The surface to cover here belongs to a lumazine-binding protein from the bacterium Christiangramia, and the chain shown may be only one domain of it. What does that surface offer a binder? It has a greasy patch where a helix, the loop after it and neighboring strands supply isoleucine, phenylalanine, proline and tyrosine. Around the patch lie strands lined with small polar residues, and several lysines and an arginine make much of the rim positive.

Target: MKKIIFAAILLLNMTAFSQTEDSLNTPKKLVEDFFKAFHEQDTVKLKSFAVDGMKLQSVSTDTDGNTKITSEVFSKFIKGIASIPSEVPFKEELHEFKIEENGLLATVTTPYSFYYNGNFSHCGVNSFQLVKFDGEWKIVYLIDTRTKKDCN

The binder is a nanobody, a single antibody domain that reaches its target mainly through three loops, CDR1, CDR2 and CDR3. Residues are counted straight along each chain, not by an antibody scheme.

Starting binder: QVQLVESGGGSVQAGGSLRLSCAASGTISSIVVMGWFRQAPGKEREGVAALDIFLGNTYYADSVKGRFTVSLDNAKNTVYLQMNSLKPEDTALYYCAAKESAYPYVFSPIEYDYWGQGTQVTVSA

Modelled complex:
Amino acid sequence: MKKIIFAAILLLNMTAFSQTEDSLNTPKKLVEDFFKAFHEQDTVKLKSFAVDGMKLQSVSTDTDGNTKITSEVFSKFIKGIASIPSEVPFKEELHEFKIEENGLLATVTTPYSFYYNGNFSHCGVNSFQLVKFDGEWKIVYLIDTRTKKDCN
Amino acid sequence: QVQLVESGGGSVQAGGSLRLSCAASGTISSIVVMGWFRQAPGKEREGVAALDIFLGNTYYADSVKGRFTVSLDNAKNTVYLQMNSLKPEDTALYYCAAKESAYPYVFSPIEYDYWGQGTQVTVSA
């Protein structure tokens, strides 16, 4: 496959411009666009990336060292994003993408750092579950970890 | 259901100190953030301080930074607001609030699921 990729670079330069629409319909691109909409506080676009009733969960450690999971309905998450005043900056910085795609299912794992009002808040890892509906990727589940330990 | 009970309000002269307490009870395992809000007569309710229970992050309004400190006693499920160097403009009804959502603006009242009845703080010149 690498030989075909290197040998096809010349041909794919001619056909790659005609194939850019397909490269824009990827699990990675969906997650990138999700966070762009998140940072822009574009609630209409945020809703468009997910199925109705998408579940969000966050994992953290309580003061006794026990694992805790909290759950949130996507509509409440959307309301929370919409409520941020425009003068309060926030940023989720993604460090890399690990992607596993198997037909109609994809998993996207993204380590991240989160900044709120100019200050470091926490880091963790996002785990997205995506399903393809009629050729279009949608988020069906999101879980993250949240910690202040070993953040780089 | 979560119940929040504030205490520790009162009257002090400018430059004085007060410590507010907020005891949480009920199904508190779902609570992620506890916050303090205040409302002066004729003004809108505003955020004062907040604490993320799991991450330990603290948040302060600019008007109170360096004077107020929020802290948590996990054993008593109680959040404190230590208020030092009080000014007449700190006069307000102070509310404790709690939310189940980790995201992302801690001073938006609409995000808070549970509210106390409030405790009055009066600072005389």

How does it sit in the model? CDR3 covers the greasy patch: the binder's Y103, P104 and Y105 lie among the target's F77, G80, I81, I84, P85 and Y116. CDR2 spans the strands, with binder L55 and N57 near the target's S121, H122, R146, T147 and K148. Structures and outcomes alike are computed: each verdict is a predicted change in binding, and nothing has been measured.

## Step 1: F54Y

With respect to the target, is the F54Y variant, in CDR2, predicted to improve on the working design? No, the two are roughly equal, and the working design keeps F54. In the model, binder F54 lies against the target's D62 and K68, and Y54 lies against the same pair. The added hydroxyl finds no new partner, which probably explains why so little changes.

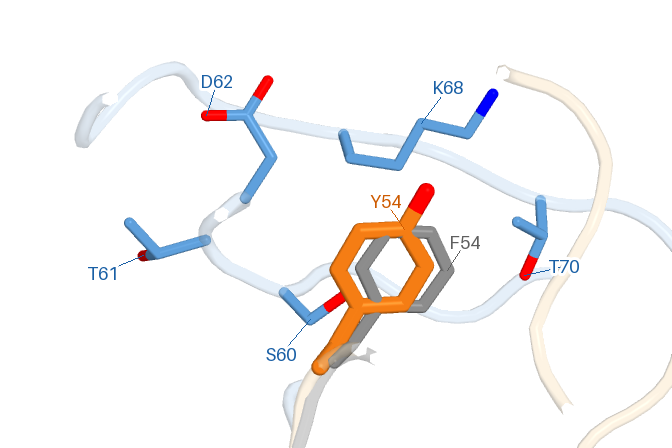
Close-up of F54Y, with the old side chain in gray, the new one in orange and the target's S60, T61, D62, K68 and T70 in blue. Dashes in these pictures mark polar contacts in a single prediction; the description keeps to bonds found in a majority of the models.

## Step 2: Y59K

Should Y59K, at the far end of CDR2, be avoided? Yes, by prediction: binding drops by a large margin, and Y59 stays. In the working design, the binder's Y59 rests against the target's Y116, one aromatic ring beside another. With K59 the model settles on no placement it can trust, so there are no new contacts to read. A likely reason is that lysine brings a positive charge and no ring to a spot where an aromatic partner was waiting.

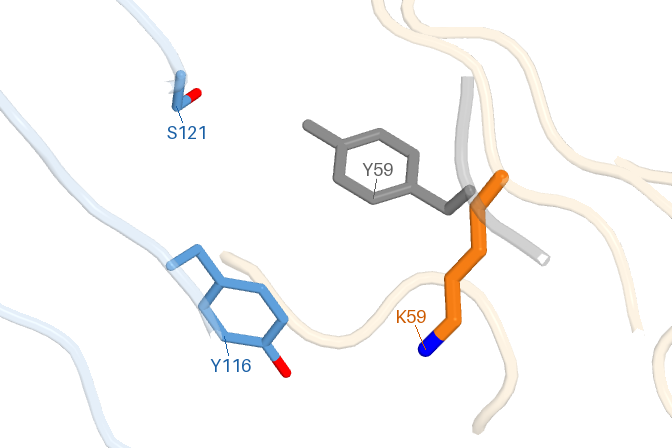
Close-up of Y59K, with the target's Y116 and S121.

## Step 3: N57W

Assuming the N57W variant were built, would it beat the working design at binding the target? Probably not; it is predicted to fall far short, so N57 stays. This CDR2 asparagine is busy. Its side chain hydrogen-bonds to the backbone of the target's S121 and to the side chains of S121 and K148, and it also lies against K148. With W57, the model again finds no dependable pose. Tryptophan is much larger and cannot replace all of asparagine's hydrogen bonds, so both size and lost polarity may be to blame.

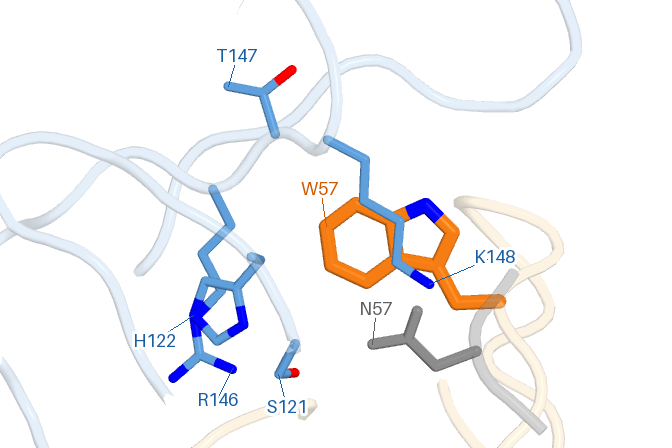
Close-up of N57W, with the target's S121, H122, R146, T147 and K148.

## Step 4: Y105F

What does Y105F, in CDR3, do to the predicted strength of the complex? Nothing notable, so Y105 stays. Yet the contacts move a good deal. The binder's Y105 touches the target's I84, P85 and Y116, whereas F105 keeps I84 and turns up among F38, F77, G80 and I81. Nearby, binder P104 trades the target's I81 for F114, and binder I110 gains K79. One greasy set of neighbors seems to stand in for another, which would fit an even result.

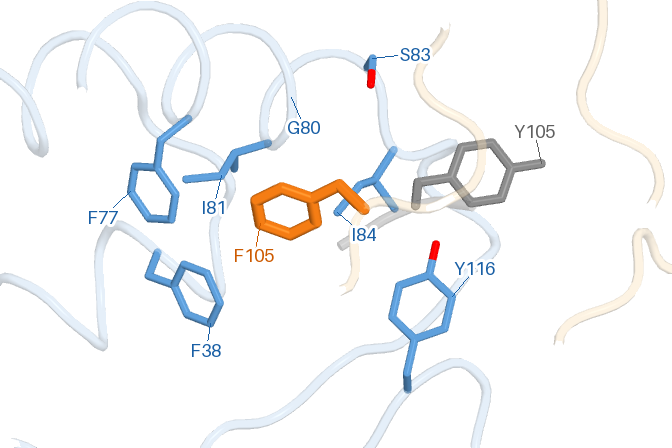
Close-up of Y105F, with the target's F38, F77, G80, I81, S83, I84 and Y116.

## Step 5: E111M

Is binding to the target worse or better with E111M, late in CDR3? Better, the model predicts, and the working design now carries M111. What is given up? The side chain of E111 hydrogen-bonds to the backbone of the target's G80 and lies against that residue. M111 loses the hydrogen bond but touches both K76 and G80, while binder P104 moves from the target's I81 to F114. The inference is that a long, uncharged, flexible side chain suits this stretch of helix better than a charged one that must shed water to bind.

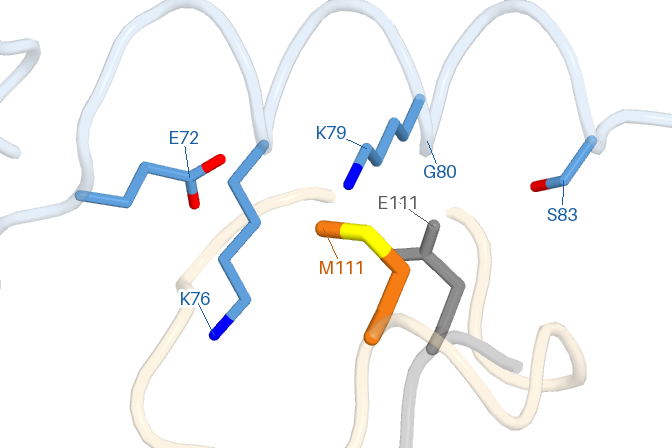
Close-up of E111M, with the target's E72, K76, K79, G80 and S83.

## Step 6: F54Y, now alongside M111

With M111 in place, is F54Y predicted to be an improvement on the working design? No, it is again roughly equal, and F54 stays. Why ask twice? Because a change elsewhere in the binder can alter what a substitution is worth. Here it does not seem to: phenylalanine and tyrosine both lie against the target's D62 and K68, just as before. The hydroxyl still has no partner of its own.

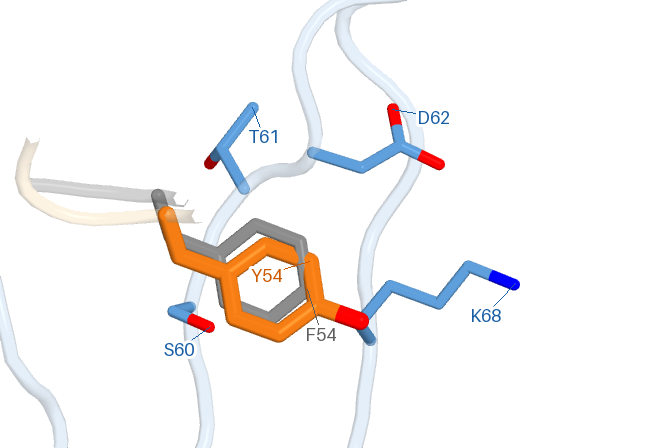
Close-up of F54Y in the design carrying M111, with the target's S60, T61, D62 and K68.

## Step 7: M111H

Should M111H be avoided? Yes, since predicted binding drops, and M111 stays. On paper histidine looks attractive: its side chain hydrogen-bonds to the backbone of the target's K79 and G80 and lies against both. What it lacks is methionine's contact with K76. Together with E111, this makes two side chains that hydrogen-bond to the backbone here and still rank below methionine. The likely lesson is that a hydrogen bond does not automatically repay the cost of burying a polar group.

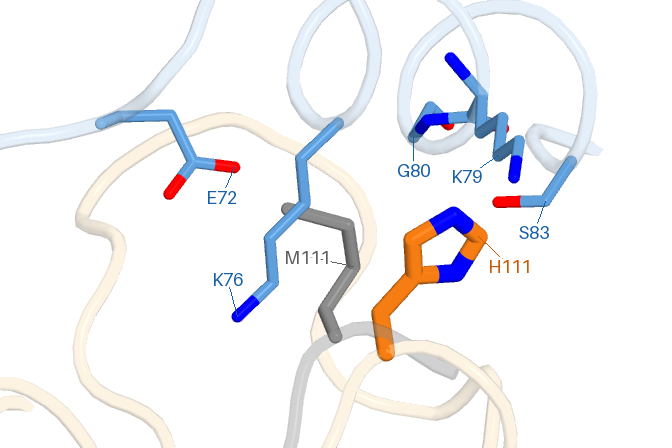
Close-up of M111H, with the target's E72, K76, K79, G80 and S83.

## Step 8: F54W

Assuming the F54W variant were built, would it beat the working design at binding the target? Most likely, yes, by prediction, and W54 is carried forward. The binder's F54 touches only D62 and K68 of the target. W54 leaves D62, keeps K68 and spreads over S58, V59, S60, I69 and T70 as well. Elsewhere, the backbone of binder E100 gains a hydrogen bond to T70, and the side chain of binder Y103 gains one to the backbone of G80. Tyrosine added a hydroxyl and little else; tryptophan adds a broad aromatic surface, and that extra coverage is the probable source of the gain.

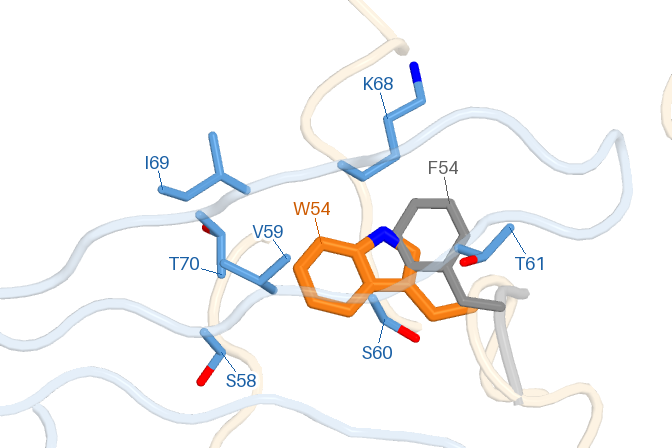
Close-up of F54W, with the target's S58, V59, S60, T61, K68, I69 and T70.

## Step 9: Y103F

What does Y103F, in CDR3, do to the strength of the complex? It strengthens it, the model predicts, and F103 joins the working design. Y103's side chain hydrogen-bonds to the backbone of the target's G80 and lies against G80, I81 and I84. F103 gives up that bond, keeps all three neighbors and adds F77. Binder I110 also picks up K79, while binder A102 lets go of R146. In so greasy a pocket, a ring with no hydroxyl to satisfy is plausibly the easier one to bury.

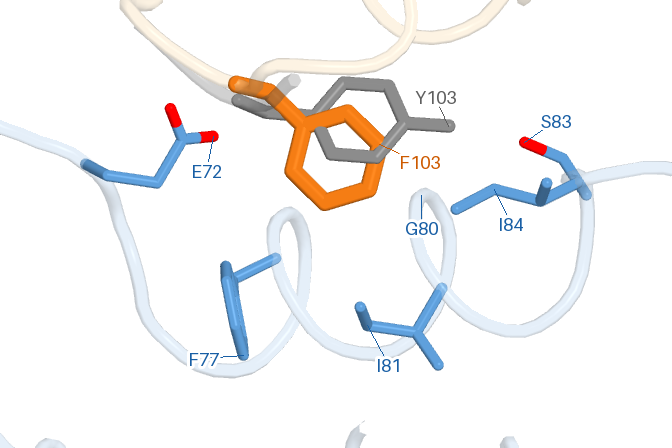
Close-up of Y103F, with the target's E72, F77, G80, I81, S83 and I84.

## Step 10: S29D

Is binding to the target worse or better with S29D, in CDR1? Neither, by prediction; it is about unchanged, and S29 stays. Aspartate is negative and the target's K68 is positive, so might they attract? In the model, both S29 and D29 merely graze K68, and no salt bridge forms. A charge at such a loose contact probably has little to work with.

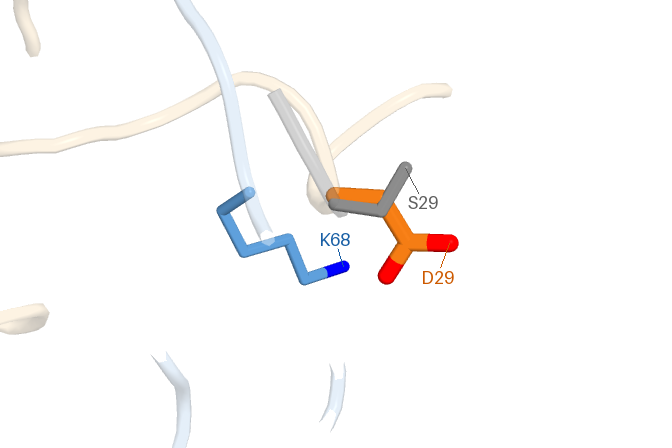
Close-up of S29D, with the target's K68.

## Step 11: P104G

With respect to the target, is P104G, in the middle of CDR3, predicted to improve on the working design? No, it is a step backward, and P104 stays. The binder's P104 lies against the target's F114, while G104 just brushes G80. The neighbor shifts too: binder F103 loses G80, I81 and I84, and meets L56 and E72 instead. Glycine has no side chain and allows a loop far more freedom than proline, so CDR3 may no longer hold F103 in its greasy pocket.

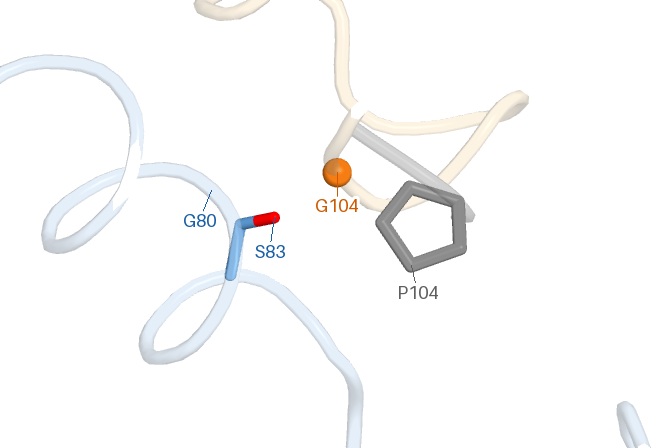
Close-up of P104G, with the old binder laid onto the new pose and the target's G80 and S83 drawn.

## Step 12: D113Y

Should D113Y, near the end of CDR3, be avoided? Not necessarily; the prediction is neutral, and D113 stays. This may surprise you, because D113 forms a salt bridge with the target's K76, and Y113 has no lasting contact with the target at all. Perhaps the bridge earns little overall, since both charges must give up water to form it.

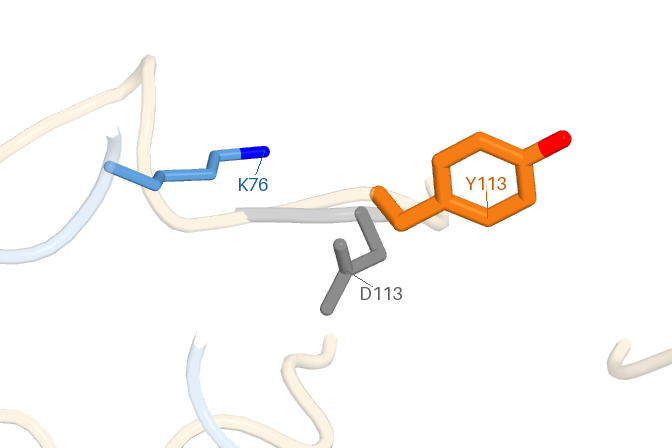
Close-up of D113Y, with the target's K76.

## Step 13: G56L

Assuming the G56L variant were built, would it beat the working design at binding the target? Probably not; the two are predicted to be about even, and G56 stays. G56, in CDR2, has no steady contact with the target, and L56 only skims T63 and K148. Two hydrogen bonds appear nearby, one from the backbone of binder L55 to K148 and one from binder N74 to T63. They do not show up as a predicted gain, and the contacts do not say why.

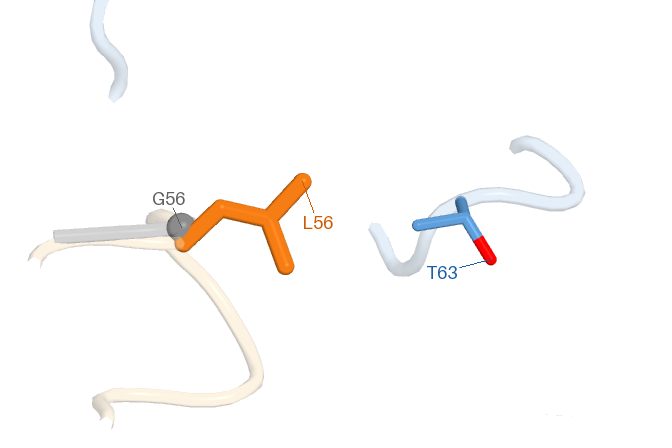
Close-up of G56L, with the target's T63.

## Step 14: F107I

What does F107I, in CDR3, do to the strength of the complex? It weakens it greatly, by prediction, and F107 stays. Would its contacts have warned you? Hardly: F107 only grazes the target's Y116, and I107 has no steady contact. The larger change is in CDR2, where binder W54 loses the target's S58, V59 and I69. F107 may help support the binder's own shape, but the contacts alone cannot settle that.

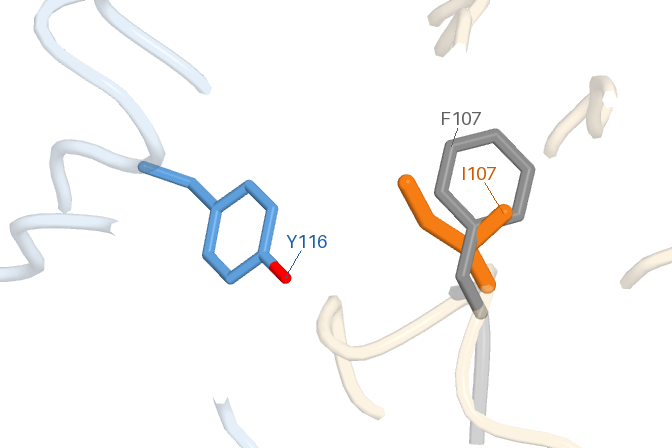
Close-up of F107I, with the target's Y116.

## Step 15: L55E

Is binding to the target worse or better with L55E, in CDR2? Much worse, the model predicts, and L55 stays. The binder's L55 lies against the target's H122, R146, T147 and K148; E55 keeps only K148. A negative charge beside R146 and K148 sounds promising, yet no salt bridge appears. The likely trouble is that a charged side chain replaces a greasy one and most of the packing goes with it.

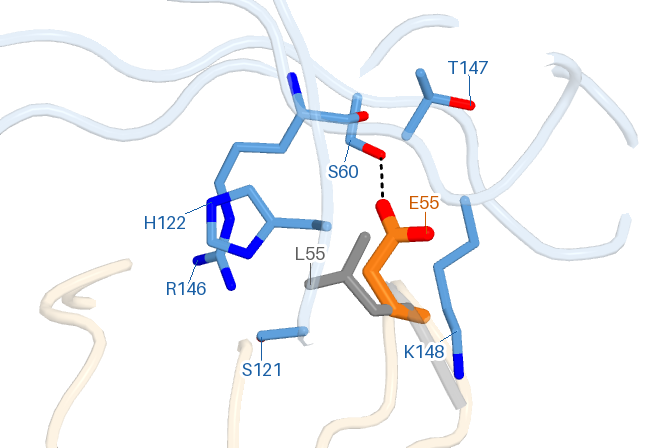
Close-up of L55E, with the target's S60, S121, H122, R146, T147 and K148.

## What this target wants

The best design overall is the working design as it now stands, the starting binder with E111M, F54W and Y103F. It is predicted to bind far better than the start, with a confidently modelled interface.

Final binder: QVQLVESGGGSVQAGGSLRLSCAASGTISSIVVMGWFRQAPGKEREGVAALDIWLGNTYYADSVKGRFTVSLDNAKNTVYLQMNSLKPEDTALYYCAAKESAFPYVFSPIMYDYWGQGTQVTVSA

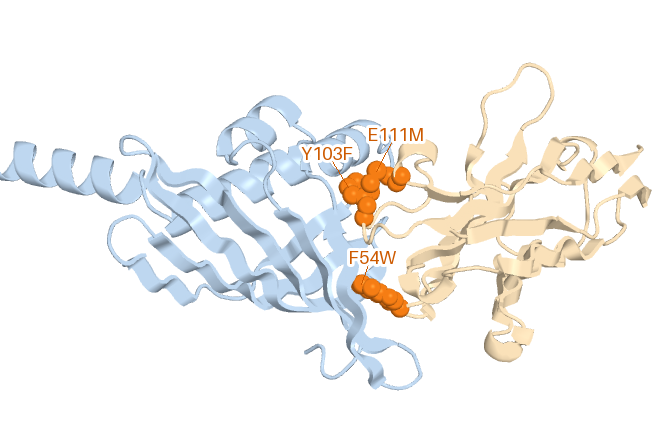
The whole final complex, with the target in pale blue, the binder in pale orange and the side chains that differ from the start as orange spheres.

So what do the predictions favor? In CDR3, they favor a greasy core. Position 103 does best with phenylalanine, set among the target's F77, G80, I81 and I84. Position 104 prefers proline to glycine, and position 105 accepts tyrosine or phenylalanine. Position 111 wants methionine against K76 and G80, ahead of both glutamate and histidine. Position 107 should keep its phenylalanine, though the reason stays uncertain.

In CDR2, position 54 rewards the breadth of tryptophan across the strands, where phenylalanine and tyrosine do equally less. Position 55 favors leucine over glutamate, position 57 asparagine with its hydrogen bonds over tryptophan, and position 59 tyrosine beside Y116 over lysine.

What should you avoid? Charge at positions 55 and 59, bulk at 57, and the assumption that any new polar contact must pay. At 103 and 111, the greasier side chain came out ahead despite losing a hydrogen bond. Positions 29, 56 and 113 look tolerant of the single change tried at each, so they are less promising places to seek large gains. All of this is advice from a model, and only an experiment can say whether the binder truly binds.